The target is a gp53-like domain-containing protein from Enterobacteriaceae. Its site is a stretch of largely hydrophobic β-strands, bordered by more polar loops.

Target sequence: MCIFSNVGIGEAAKLGVAKNSDMQTSPGSVELLTTVAAVMSVLPTRAMSPTDYVRIPDKPGGLIIQWGTTPIIPKASWVDVTFPIPFPSSFLSLMAIFKEANSGCIEYRPYSGASLLTGCQIGEGGAAHYSGSNRAIYIAIGQ

The starting design is a 64-residue minibinder: RERTYRAAPWLNLGEDPDDPSGLVRIEVTVTIDDDDDDEEEDALVILLFMFFVTLAIILRNYFS

Here is the predicted structure of the unmutated complex.
Amino acid sequence: MCIFSNVGIGEAAKLGVAKNSDMQTSPGSVELLTTVAAVMSVLPTRAMSPTDYVRIPDKPGGLIIQWGTTPIIPKASWVDVTFPIPFPSSFLSLMAIFKEANSGCIEYRPYSGASLLTGCQIGEGGAAHYSGSNRAIYIAIGQ
Amino acid sequence: RERTYRAAPWLNLGEDPDDPSGLVRIEVTVTIDDDDDDEEEDALVILLFMFFVTLAIILRNYFS
């Protein structure tokens, strides 16, 4: 019997210590002691831009939130929006709103096929009072 | 005077991403009758509200 087992060191003393690479690869299936450095390695800590994304946790499979502003949307037309990064696996949601009041109805159209993850089209529905000179702001969510 | 903001959030709430029966469209119209002339701040507040509602729906479906 090892002397260390007699001093009441619990099950935690039998575990390795998580490295940053462990946090990136398989943290859910591996029992490791955590450290401040390991936890901080998967938190988003960089400065953000007016058009940008964040991934939470900052590792493969994390939830991605992306935002930005569209080009000017002509009346009864669509514009292409390219996300800051392509979603790795899934495009879950888009929300958009015109920046100025009394604009037309906003329209959304996903790309098809492989391009689905890279962006979408955002458009205006032909409202009589829409001037054709407004932009939308958007938030996209995916993984 | 009245200010109207329109938004159309789209959610894929189905378990199969190729199944259109899981897609939800929500058309949101917000009408504000106030003296505030900062339309961009109003649009941002509305977008953030929609974002938190949408996130709550996604998380509820993921964990339920």

The binder's first strand makes backbone hydrogen bonds with target L92, L94 and N102, while its helix lies across target M95, I97, I139 and I141. All structures and changes in binding here come from computation, not experiment. Each step mutates the best binder so far, called the parent.

Step 1 is E40W, replacing a helix glutamate that forms a salt bridge with target K99. Predicted binding is flat against the parent, which stays. The tryptophan only grazes K99, while binder N12 and L23 gain contacts with target F91, and binder M50 with target M95. The salt bridge may be dispensable, or these gains may offset its loss.

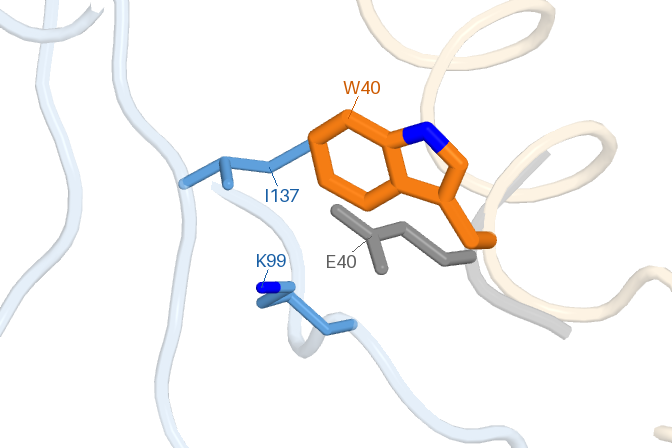
E40W, with the old side chain in gray, the new one in orange, and target K99 and I137 in blue. In every panel, a dashed line is a polar contact in that particular model; the text follows the consensus of the predictions, so the two can differ.

Step 2, L47R, changes a helix leucine nestled among target M95, A96, I97, I137, Y138 and I139. Relative to the parent, modelled binding deteriorates, and the mutation is dropped. The variant cannot be placed reliably on the target. Burying a charge in this hydrophobic patch is the likely cost.

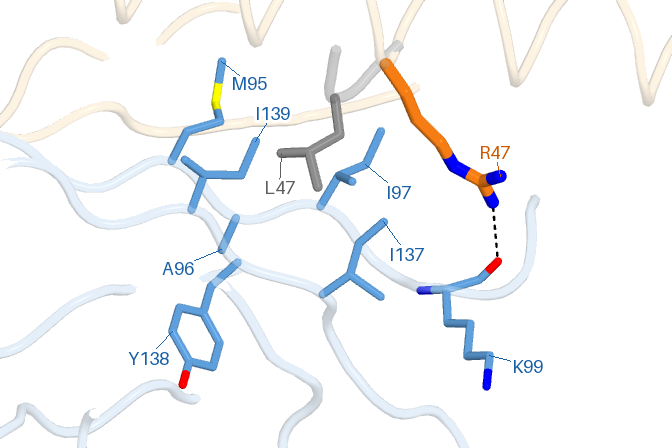
L47R amid target M95, I97, I137 and I139.

Step 3 is Y5L+A8Q+E39D+E40K. On the strand, Y5 touches target I97, E100 and A101, and A8 skims target L94, A96 and I106. On the helix, E39 meets target E100 and A101, and E40 pairs with target K99. Predicted affinity is diminished, so the parent stays. No dependable complex emerges. A lysine facing K99 could be repelled, but that effect is not isolated.

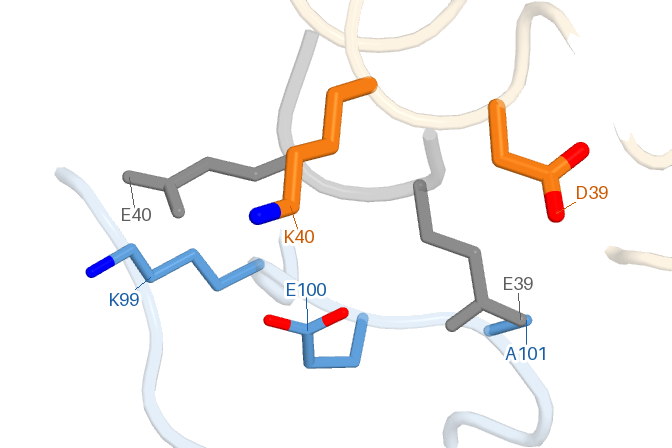
E39D and E40K near target K99, E100 and A101.

Step 4, A8V+I58K, alters the lightly engaged A8 and a helix isoleucine resting on target I141. Carrying both, the binder is probably weaker than the parent, and neither is kept. Its position on the target is uncertain. Putting a charge against I141 is a plausible cause, though the valine may contribute.

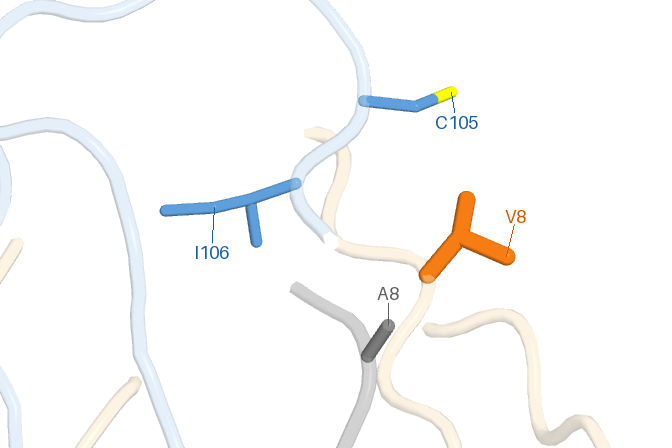
A8V beside target C105 and I106.

Step 5 is Y5F+P9Y, both on the first strand, where Y5 lies against target I97, E100 and A101, and P9 against target M95. The computed effect on binding is strongly favorable, and this becomes the parent. Both new rings keep the old partners, while binder R6 and N12 gain hydrogen bonds to the backbone of target F98 and F91, respectively. Proline lacks an amide hydrogen and fits β-strands poorly, so removing it may improve strand pairing, but neither mutation is tested alone.

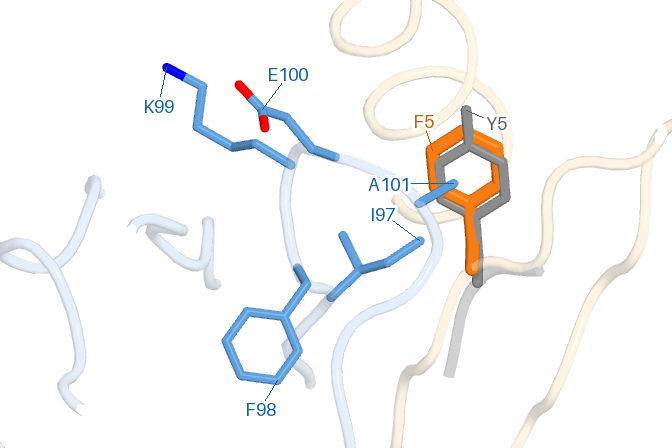
Y5F with target I97, E100 and A101.

Step 6 is R6W+A7R+P17M+T54L. Binder R6 pairs with the backbone of target F98 and touches G104 and C105. Binder A7 meets target I97, loop residue P17 meets target S90, and helix residue T54 meets target M95 and I141. This variant is predicted to be a far weaker binder and is discarded. With no trustworthy structure, contacts cannot explain why, although arginine beside I97 is one suspect.

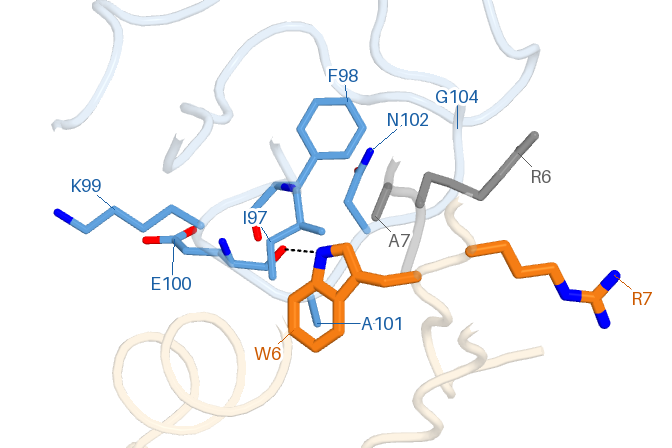
R6W and A7R near target I97, F98 and G104.

Step 7, L55R, replaces a helix leucine that only brushes target L63 and I141. Predicted binding is sharply down, and the parent stands. No binding arrangement is clear, and such light contacts hardly explain so large a loss. Perhaps the charge is poorly tolerated by this nonpolar edge, or it disturbs the binder's own fold.

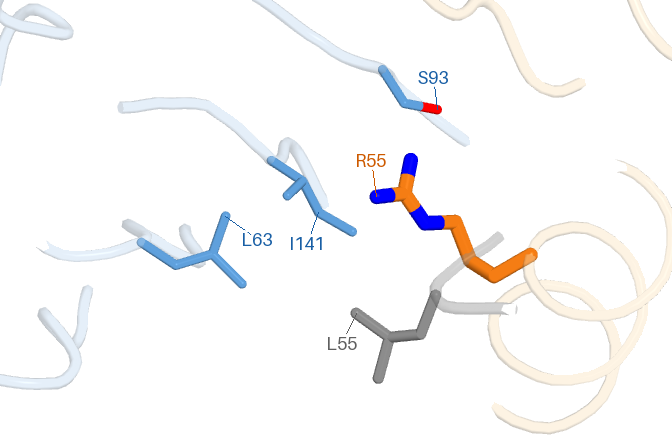
L55R, overlaid on the parent's pose, near target L63, S93 and I141.

Step 8 is N12Q+F51L. Strand residue N12 hydrogen-bonds to target F91 and L92, and helix residue F51 covers target I65, M95, I139 and I141. Modelled binding is essentially unchanged, and so the parent remains. Glutamine keeps the backbone bond to L92, and leucine still reaches M95 and I139, suggesting that a smaller hydrophobic side chain suffices at 51.

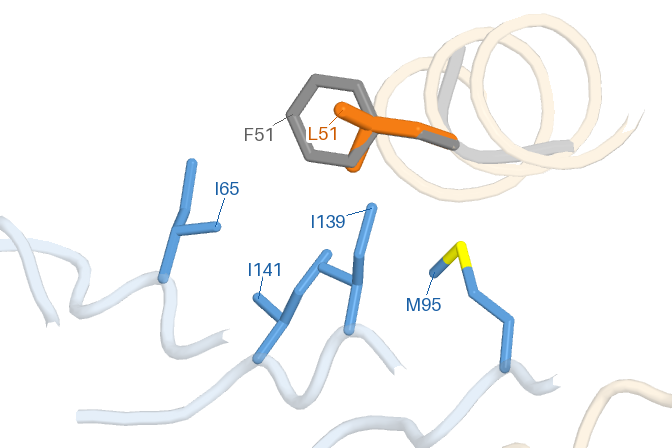
F51L among target I65, M95, I139 and I141.

Step 9 is T4L+A43M. Binder T4 pairs with the backbone of target N102, and helix residue A43 sits against target I97 and K99. Predicted affinity is greatly diminished, and the pair is dropped. L4 keeps its backbone bond, but M43 loses I97, and binder E39 loses its hold on target E100 and A101. The longer methionine may wedge this end of the helix away, though T4L could share the blame.

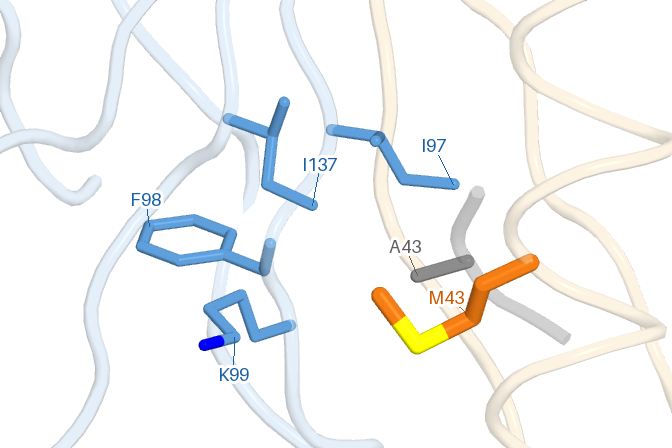
A43M near target I97, K99 and I137.

Step 10, A7F+E40Y, changes the alanine on target I97 and the glutamate paired with target K99. With these, the binder probably binds no differently from the parent, which is retained. F7 adds target M95 and I106, and Y40 lies along target K99 and I137. However, the salt bridge goes, and binder R6 switches its backbone partner from target F98 to I106, so gains and losses may cancel.

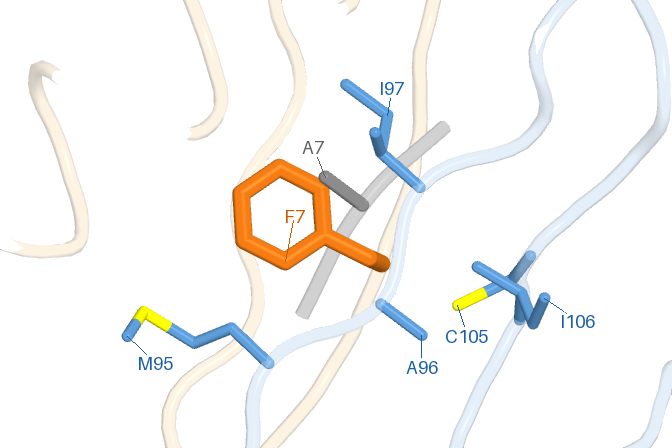
A7F with target M95, I97 and I106.

Step 11 is W10I. This strand tryptophan bonds through its backbone to target S93 and L94, and touches target L94, I106, E107 and Y108. The predicted effect is favorable, and I10 is carried forward. Isoleucine keeps both bonds and nestles against target F91, L94 and Y108, while binder A8 gains contact with I106. A compact, β-branched residue suits a strand and may let this one settle closer.

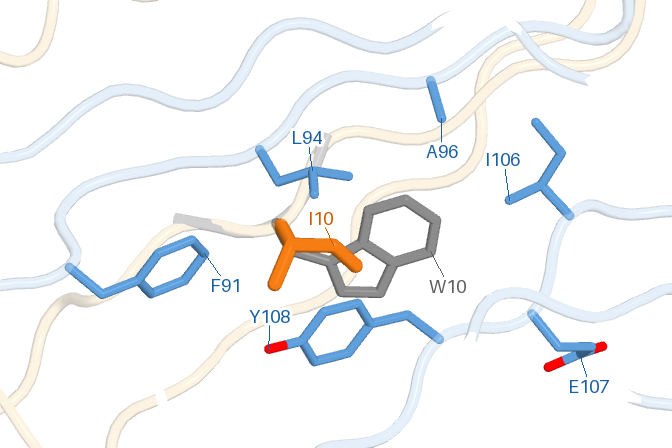
W10I among target F91, L94, I106 and Y108.

Step 12 is L44R+F51L, on the helix. L44 touches target I137, and F51 spans target I65, M95, I139 and I141. The variant is modelled as an equally effective binder and is not adopted. Arginine scarcely reaches I137, and L51 again holds M95 and I139. Position 44 seems to tolerate a charge much more readily than 47, perhaps because it lies at the rim of the patch.

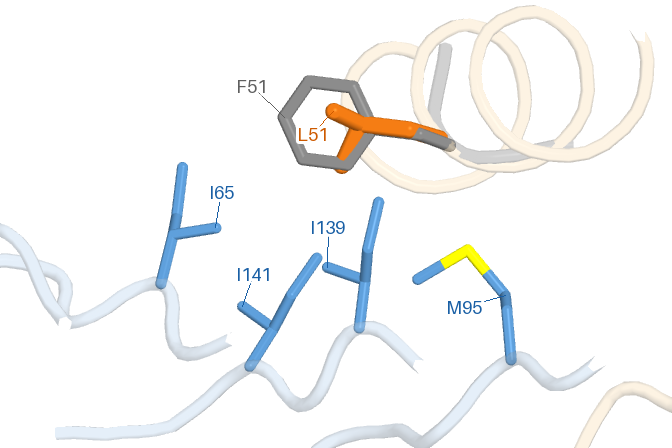
F51L facing target I65, M95, I139 and I141.

Step 13 is A8M+L23W. Binder A8 pairs with target A96 and touches I106, while L23, on the second strand, meets target F91, Y108 and L116. Computed binding is level with the parent, which stays. Methionine extends to target E107 and Y108, and tryptophan to target P110. Meanwhile binder P17 loses target S90 and F91, and binder D18 its bond to target S115, possibly offsetting the extra packing.

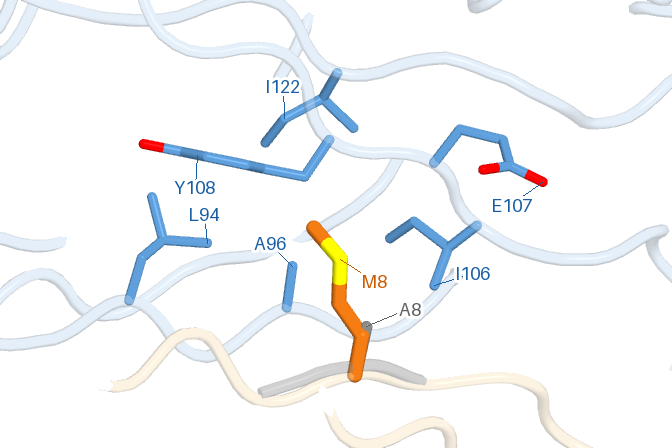
A8M near target A96, I106, E107 and Y108.

Step 14 is E39D+L44R+T54N+F63Y, all on the helix. E39 bonds to target A101 but lies near the like charge of target E100. L44 touches target I137, T54 touches target M95 and I141, and F63 has no lasting contact. Predicted binding improves, giving a new parent. D39 keeps the A101 bond without the close approach of charges, and N54 gains a hydrogen bond to target S93. R44 rests on I137, although near the positive target K99, and Y63 remains unengaged. Less repulsion at 39 and the new bond are plausible reasons, neither isolated.

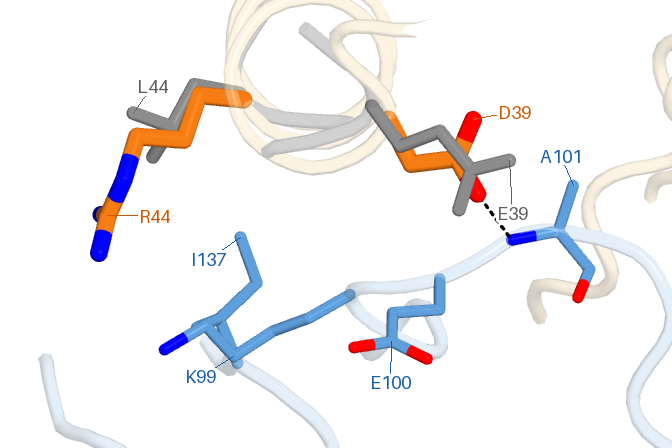
E39D and L44R with target K99, E100, A101 and I137.

Step 15, V24I+V28Y, changes second-strand valines that make no persistent contact with the target. Expected affinity falls below the parent's, and both valines stay. The new residues do not engage either, but binder R6, A8 and P17 lose contacts while others appear. Direct contacts do not explain this, and the effect may pass through the binder's fold.

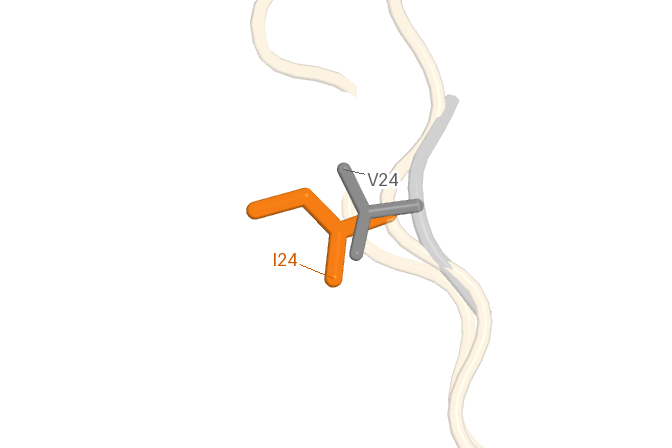
V24I, with no target residue near enough to draw.

Step 16 is D18Y+E40S+A43M+I58L. Loop residue D18 hydrogen-bonds to target S115 and L116. On the helix, E40 pairs with target K99, A43 meets target I97 and K99, and I58 meets target L92 and I141. This binder is predicted to be weaker than the parent and is set aside. Y18 loses the hydrogen bonds and S40 loses K99, although M43 adds target I137 and L58 adds target S93. The added packing apparently fails to repay the lost polar interactions.

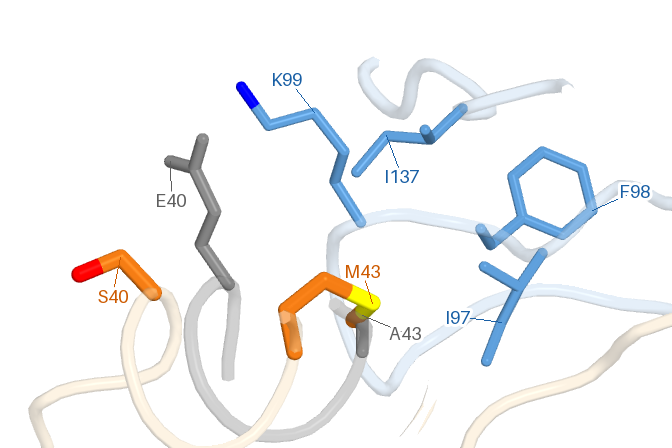
A43M and E40S near target I97, K99 and I137.

Step 17 is R6F+A8S+R44K+L55V. Binder R6 lies on target G104 and C105, A8 on target I106 and R44 on target I137, while L55 grazes target L63. The computed effect is unfavorable, and the parent is kept. Backbone pairing survives and F6 adds target S103, but S8 loses I106, K44 hardly reaches I137, and V55 disengages. Several small losses of packing may add up.

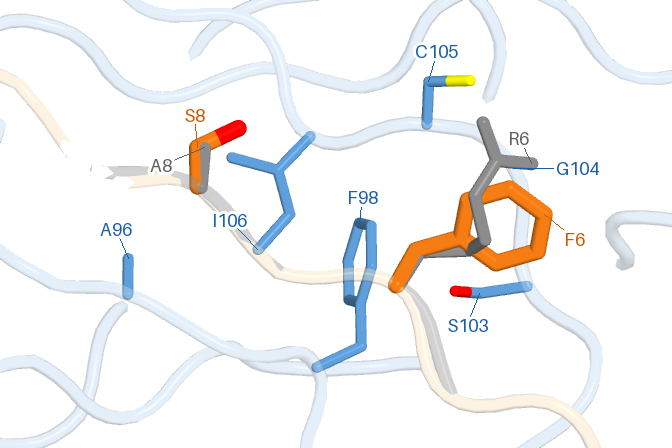
R6F and A8S along target A96, F98, C105 and I106.

Step 18 is R6I+L23S+E40Y+I58F. Binder R6 touches target G104 and C105, and L23 touches target F91, Y108 and L116. Binder E40 pairs with target K99, and I58 meets target L92 and I141. The variant is modelled as a much weaker binder and is rejected. I6 keeps its partners, but S23 loses contact, Y40 gives up the salt bridge, and F58 leaves I141. Binder P17 and D18 also lose hydrogen bonds. Removing L23 may loosen that loop, though the causes cannot be separated.

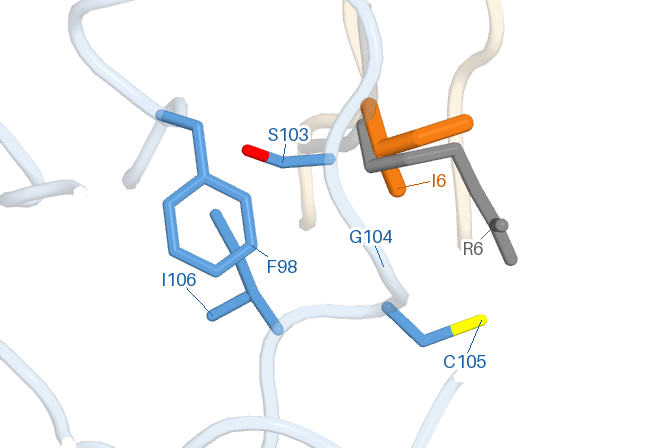
R6I beside target F98, G104 and C105.

The best design is the parent from step 14, carrying Y5F+P9Y+W10I+E39D+L44R+T54N+F63Y. It is predicted to bind far better than the start, with a confidently modelled interface.

Its sequence: RERTFRAAYILNLGEDPDDPSGLVRIEVTVTIDDDDDDDEEDARVILLFMFFVNLAIILRNYYS

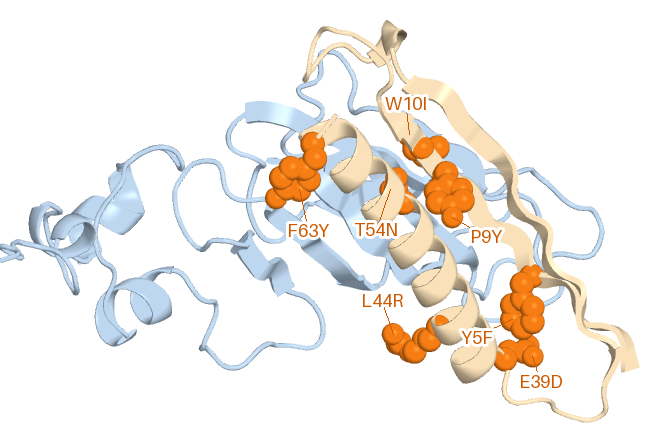
The final complex, with the target pale blue, the binder pale orange, and side chains changed from the start as orange spheres.

The predictions favor a binder whose first strand pairs with the target backbone through positions 4, 6, 8, 10 and 12. Phenylalanine at 5 together with tyrosine in place of proline at 9 is preferred, as is isoleucine over tryptophan at 10. Nearby, the favored design keeps a hydrophobic residue at 23 against target F91 and Y108, and a hydrogen-bonding aspartate at 18.

On the helix, the predictions favor nonpolar side chains at 47, 51 and 58, covering the target surface around M95, I97, I139 and I141, with either phenylalanine or leucine serving at 51. Polar residues fit at the margins, where D39, R44 and N54 arrive as part of one favorable set, and position 40 accepts glutamate or an aromatic ring. The clearest things to avoid are arginine at 47 or 55. Combined mutations also caution against methionine at 43, lysine at 58, serine at 23, and extra bulk bought at the expense of the loop's hydrogen bonds.